Client: The target is the glutaredoxin-like protein DUF836 from Oxalobacteraceae: MTQQGPHPSSHFTLYSRSYCHLCEDMLAALRAFMARSGLPLHVDVVDVDTDPQLTDIFDELVPVLYAGVARLDGAEQSAGAAGEAAEVGPAGQEICHYFLDEAALQRYLAQHHG

The starting design is a 71-residue minibinder: SLLREYQRQYRRIERSIVFLRRLFDRLARLARSGKDPAKYRRQMAQVASEIERQIEMRRLFGGFIEAEKAA

A model of the two together, with the target as the first chain:
Amino acid sequence: MTQQGPHPSSHFTLYSRSYCHLCEDMLAALRAFMARSGLPLHVDVVDVDTDPQLTDIFDELVPVLYAGVARLDGAEQSAGAAGEAAEVGPAGQEICHYFLDEAALQRYLAQHHG
Amino acid sequence: SLLREYQRQYRRIERSIVFLRRLFDRLARLARSGKDPAKYRRQMAQVASEIERQIEMRRLFGGFIEAEKAA
């Protein structure tokens, strides 16, 4: 029930893969931590195998939890130098990988939620 | 092609198994360092379970590859 309005700094992206116990475990741990903390959770779960650029970045390296919204195809391109236009993947800081690091998550939240 | 896709997945699974075994070994070293060994042993169990799943997926994709070559 409790959902604060959109808070830009509380958005997370979980880079994930199908048939991945570690990925399932990280998402469950994130949901449990945020619920215990009484904080809203907005998490996008991105399957890296749906985009070859993401597969190149995260081949063996899921799950990975990032703060922020992922850059997706079409986030564009017309903005600047030619190289900027092709970039797909994380836009914020990495929080942790493979296992939820509650201390790292708490530090991030303290910096962004007071 | 389907065969090429199965072969690509098979190779990715092989790389994942190598990586997970290295992660397991790192967690084992951390458990021996004496700080919170129970945490690292739980993580080792999670990684071991994932390795077992990846080995089974490799076996399945190996079978898919052989079936596709025989068609």

Where do they meet?

Consultant: Binder helix 1 faces the target's acidic D49, D59 and E60 and aromatic Y98 and F99. Helix 2 meets target H21, L22, D25 and F99. All structures and outcomes here are computed, with effects judged by interface scoring rather than experiment.

Client: How does R15W with F19M, both in helix 1, fare?

Consultant: It is a predicted loss. R15 forms salt bridges with target D59 and E60, while F19 rests against E60, L61 and Y98. The variant has no reliable pose, and neither substitution can be blamed separately.

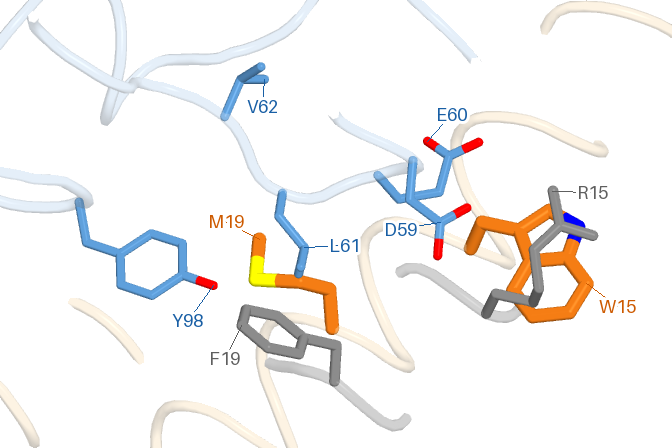
R15W and F19M near target D59, E60 and Y98, with old side chains gray, new ones orange and target residues blue. The close-ups each come from a single predicted structure, whose polar contacts are dashed; only those that persist from model to model count as bonds in the text.

Client: And E50W, in helix 2?

Consultant: That comes out far behind in the prediction. E50 hydrogen-bonds to the target's H21 backbone and touches L22. Tryptophan cannot be placed confidently, but probably fits poorly where a carboxylate meets backbone.

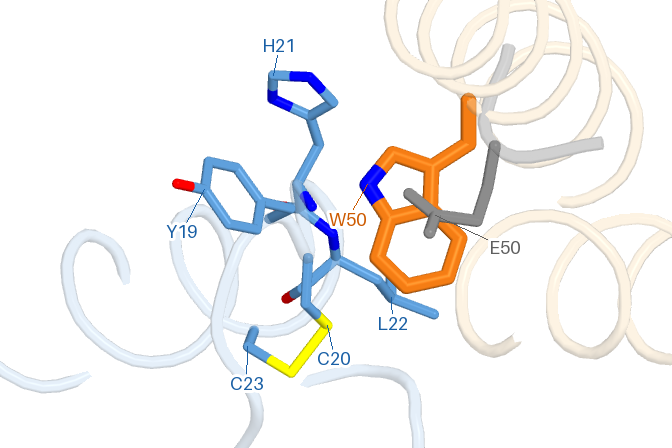
E50W beside target C20, H21 and L22.

Client: What about Q43Y, on the same helix?

Consultant: It is inferior by the score. Q43 lies against target F99. An aromatic partner might seem suitable, but without a dependable pose the contacts leave this loss unexplained.

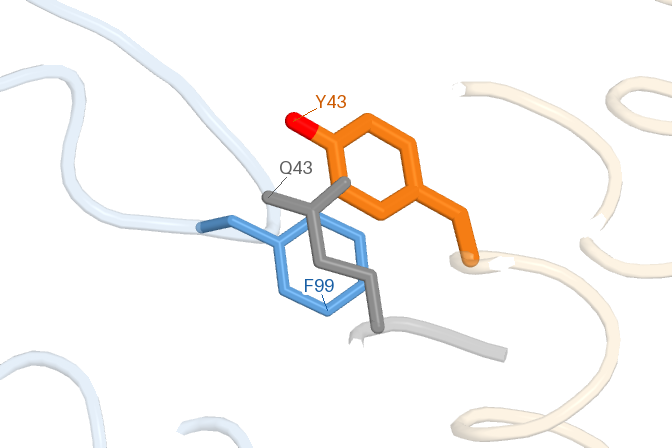
Q43Y beside target F99.

Client: Suppose R12A, F19N and E50L come together?

Consultant: The predicted loss is large, and the binding geometry uncertain. The variant removes R12's salt bridge to target D49, F19's ring and E50's backbone-binding carboxylate at once, so their costs cannot be separated.

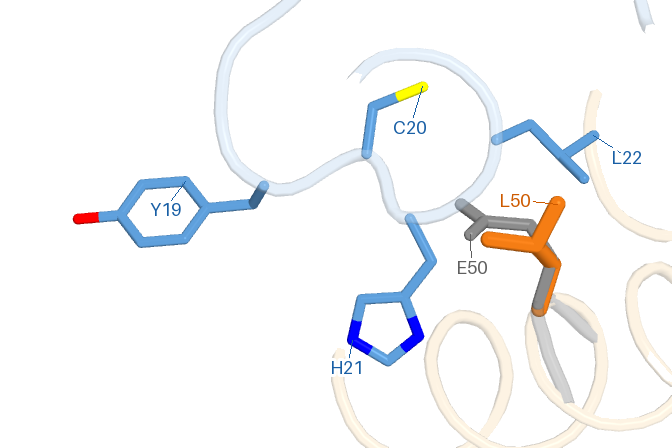
E50L laid onto the earlier design's pose, near target C20, H21 and L22.

Client: What does Q46E do in helix 2?

Consultant: It is predicted to be deleterious. Q46 hydrogen-bonds to target D25 and touches F99. No trustworthy pose emerges, though a negative charge beside D25 would plausibly be repelled.

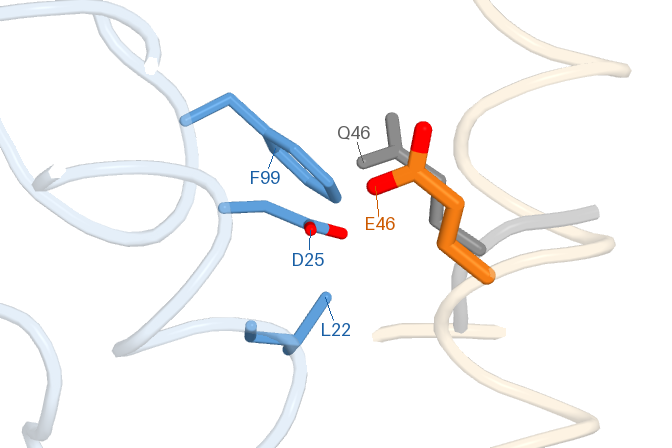
Q46E near target L22, D25 and F99.

Client: And R12F with V47T, one on each helix?

Consultant: That pair is far inferior by the score. Phenylalanine cannot replace the salt bridge to target D49, and threonine adds polarity where valine meets F99. Either could matter, but the variant's placement is unresolved.

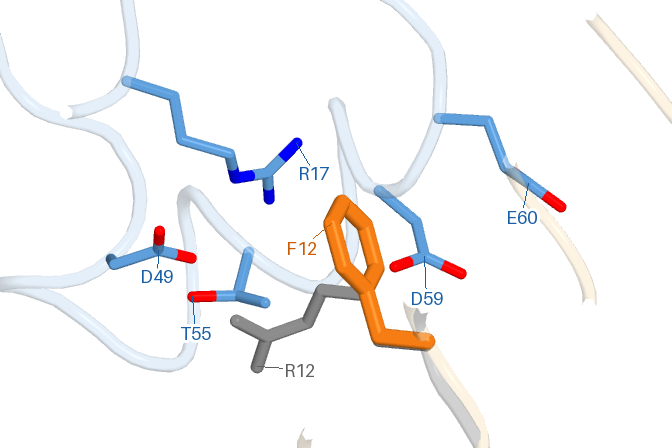
R12F overlaid on the earlier design's pose, near target R17, D49 and D59.

Client: How about R12M alone?

Consultant: It comes out behind in the prediction, with no convincing pose. R12 sits near the target's like-charged R17, yet its pairing with D49 apparently outweighs that repulsion.

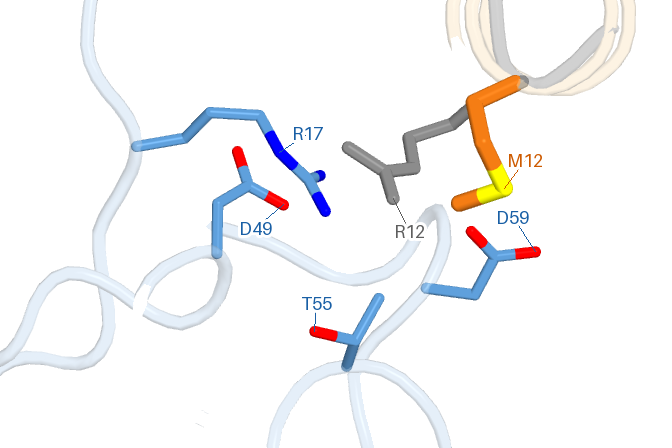
R12M superimposed on the earlier design's pose, near target R17 and D49.

Client: What happens with L27F, in helix 1?

Consultant: A predicted loss. L27 nestles against target F99. The larger ring may crowd that spot, although its position is too uncertain to tell.

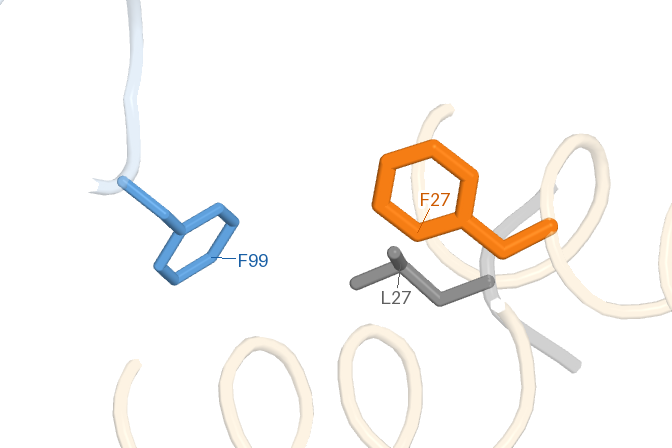
L27F beside target F99.

Client: And R53H, in helix 2?

Consultant: This is a predicted gain, and the variant becomes the parent sequence. Arginine touches and hydrogen-bonds to target H21. Histidine still touches H21, but also rests against Y19 and hydrogen-bonds to its backbone. The compact ring seems better matched to this loop.

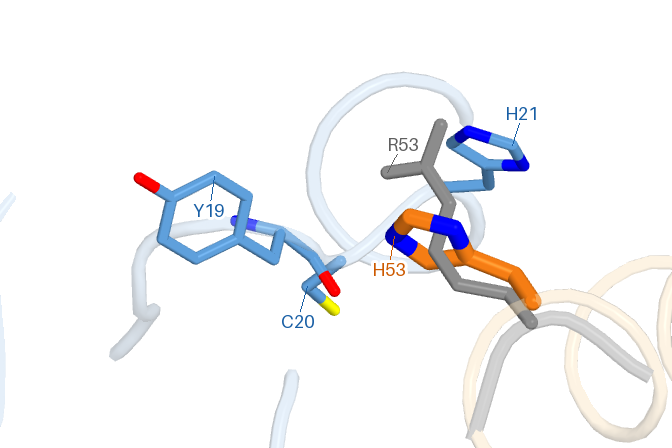
R53H near target Y19, C20 and H21.

Client: What does E50M do to that parent sequence?

Consultant: It is predicted to be strongly deleterious. Here E50 contacts target C20 and L22 and hydrogen-bonds to the H21 and L22 backbone. Methionine gives no reliable pose. Like tryptophan and leucine, it lacks the carboxylate that these backbone amides probably favor.

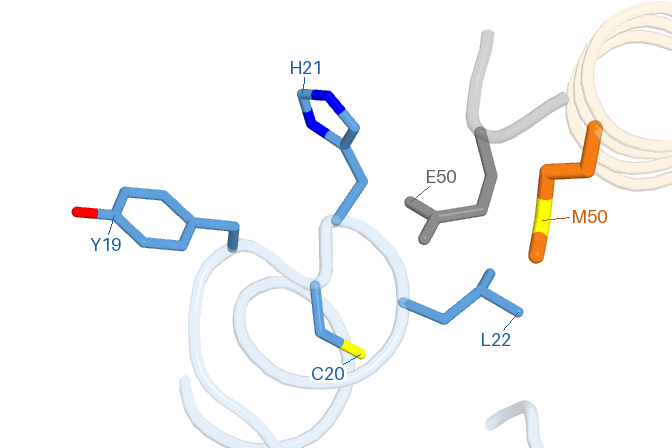
E50M beside target C20, H21 and L22.

Client: How about L23I in helix 1 with Q46L?

Consultant: The pair is predicted to be neutral and is not carried forward. I23 keeps leucine's contact with target Y98 but not F99, while L46 keeps F99 and gives up the D25 hydrogen bond. Elsewhere, binder S16 gains a hydrogen bond to target E60, and binder F61 replaces H53 against target Y19. These shifts may cancel.

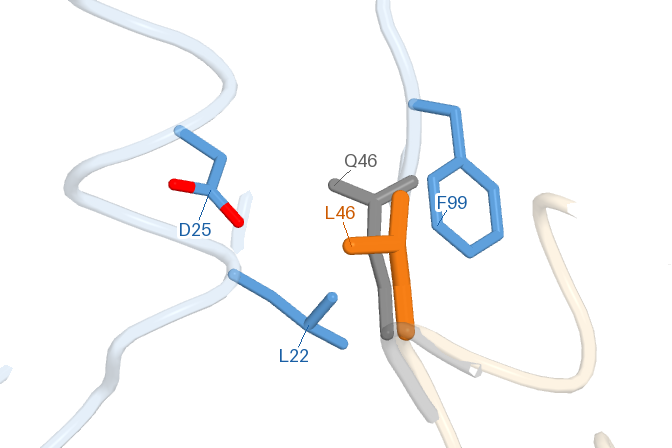
Q46L near target L22, D25 and F99.

Client: And R15Y?

Consultant: It is inferior by the score. Tyrosine leans on target E60 without arginine's salt bridges to D59 and E60, suggesting that charge matters here. Binder H53 also loses its hold on target Y19, although binder F61 and E50 gain packing.

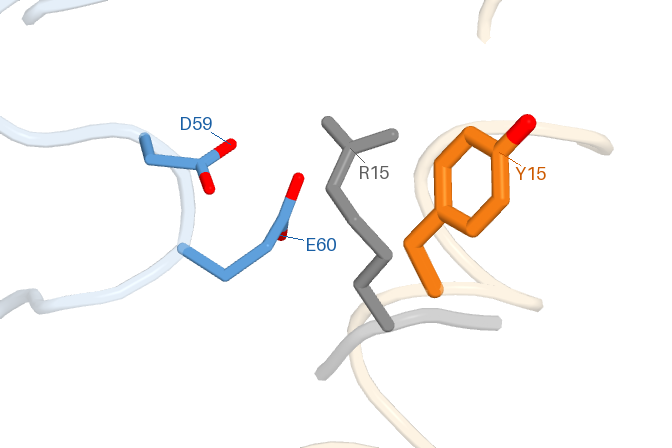
R15Y beside target D59 and E60.

Client: What about Q9H with F19N, both in helix 1?

Consultant: That variant comes out far ahead in the prediction and becomes the parent sequence. Position 9 merely trades a faint contact with target D49 for one with Y19. N19 gives up the ring's contacts with target L61 and Y98, stays against E60 and hydrogen-bonds to the D59 backbone. Binder R12 gains a hydrogen bond to the target's S18 backbone, while some helix 2 contacts lapse, including Q46's bond to D25.

The new backbone bonds may explain the gain, but neither substitution is isolated. F19N also appears in the earlier triple variant, so a losing combination need not condemn each member.

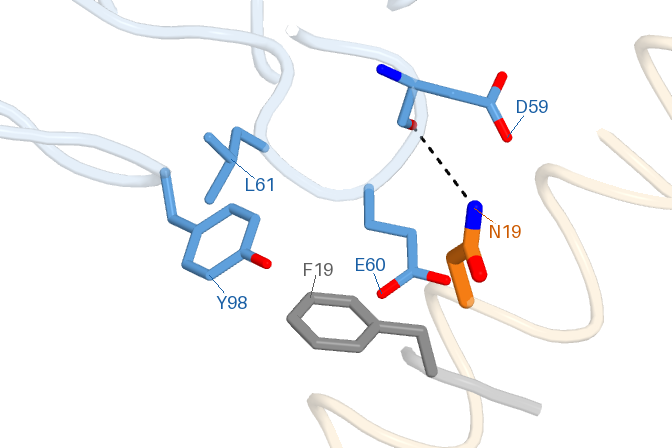
F19N near target D59, E60, L61 and Y98.

Client: How does R12A fare by itself now?

Consultant: It is a predicted loss. Arginine lies along target R17, bonds to the S18 backbone and pairs with D49, whereas alanine only grazes R17 and D49. Both reach and charge appear useful.

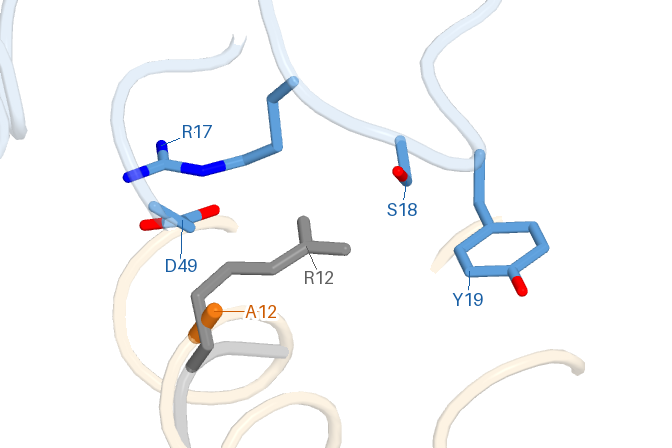
R12A near target R17, S18 and D49.

Client: And Q7E, L20Y and L23I together, all in helix 1?

Consultant: They are predicted to be beneficial, and all enter the parent sequence. Position 7 makes no lasting target contact either way, and position 23 stays against target Y98. L20 hardly reaches target L22, but tyrosine settles against it and hydrogen-bonds to the V62 backbone. Binder N19 also gains a bond to the E60 backbone, and V47 regains F99. Y20 is a plausible contributor, though no variant tests it alone.

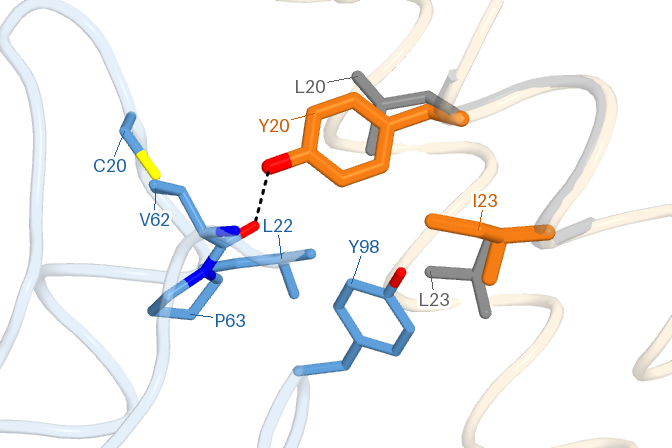
L20Y and L23I near target L22, V62 and Y98.

Client: What about S16A, on the same helix?

Consultant: It comes out behind in the prediction. Serine only brushes target R17, and alanine makes no consistent contact. Binder R12 loses its bond to the S18 backbone, so the cost may be indirect.

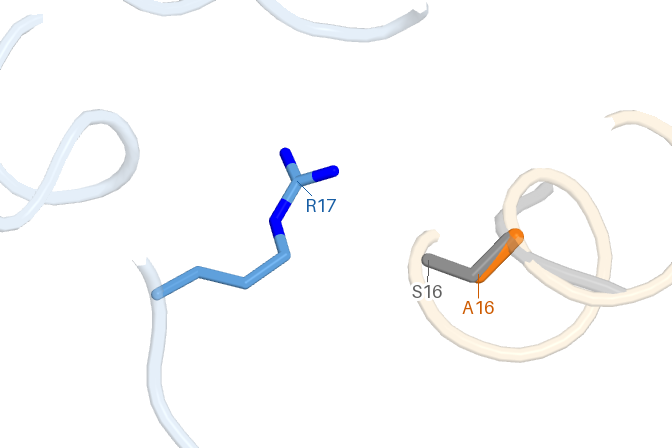
S16A near target R17.

Client: Which design is best overall?

Consultant: The one carrying Q7E, Q9H, F19N, L20Y, L23I and R53H, which is far superior to the start by the score and has a confidently predicted interface: SLLREYERHYRRIERSIVNYRRIFDRLARLARSGKDPAKYRRQMAQVASEIEHQIEMRRLFGGFIEAEKAA

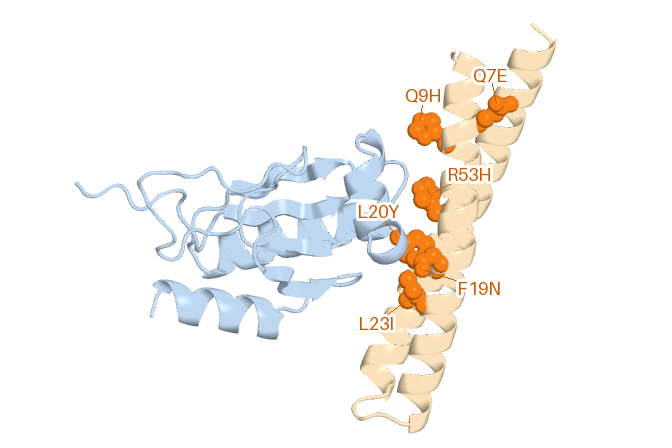
The whole final complex, with the target pale blue, the binder pale orange and side chains that differ from the start as orange spheres.

Client: So what does this target want from a binder?

Consultant: The predictions favor arginines at binder positions 12 and 15, facing target D49 and D59, with binder R22 pairing with E60. They also favor side chains that hydrogen-bond to target backbone: above all E50 at H21 and L22, accompanied in the final model by N19 at E60, Y20 at V62 and Q54 at Y19.

Around those bonds, binder I23 covers target Y98, while L27, Q43, Q46 and V47 surround F99. Histidine at 53 suits target H21, and binder M57 and F61 lie against Y19.

The predictions disfavor hydrophobic replacements for E50, uncharged residues at 12 or 15, aromatic rings at 27 or 43, an acid at 46, and trimming S16 to alanine.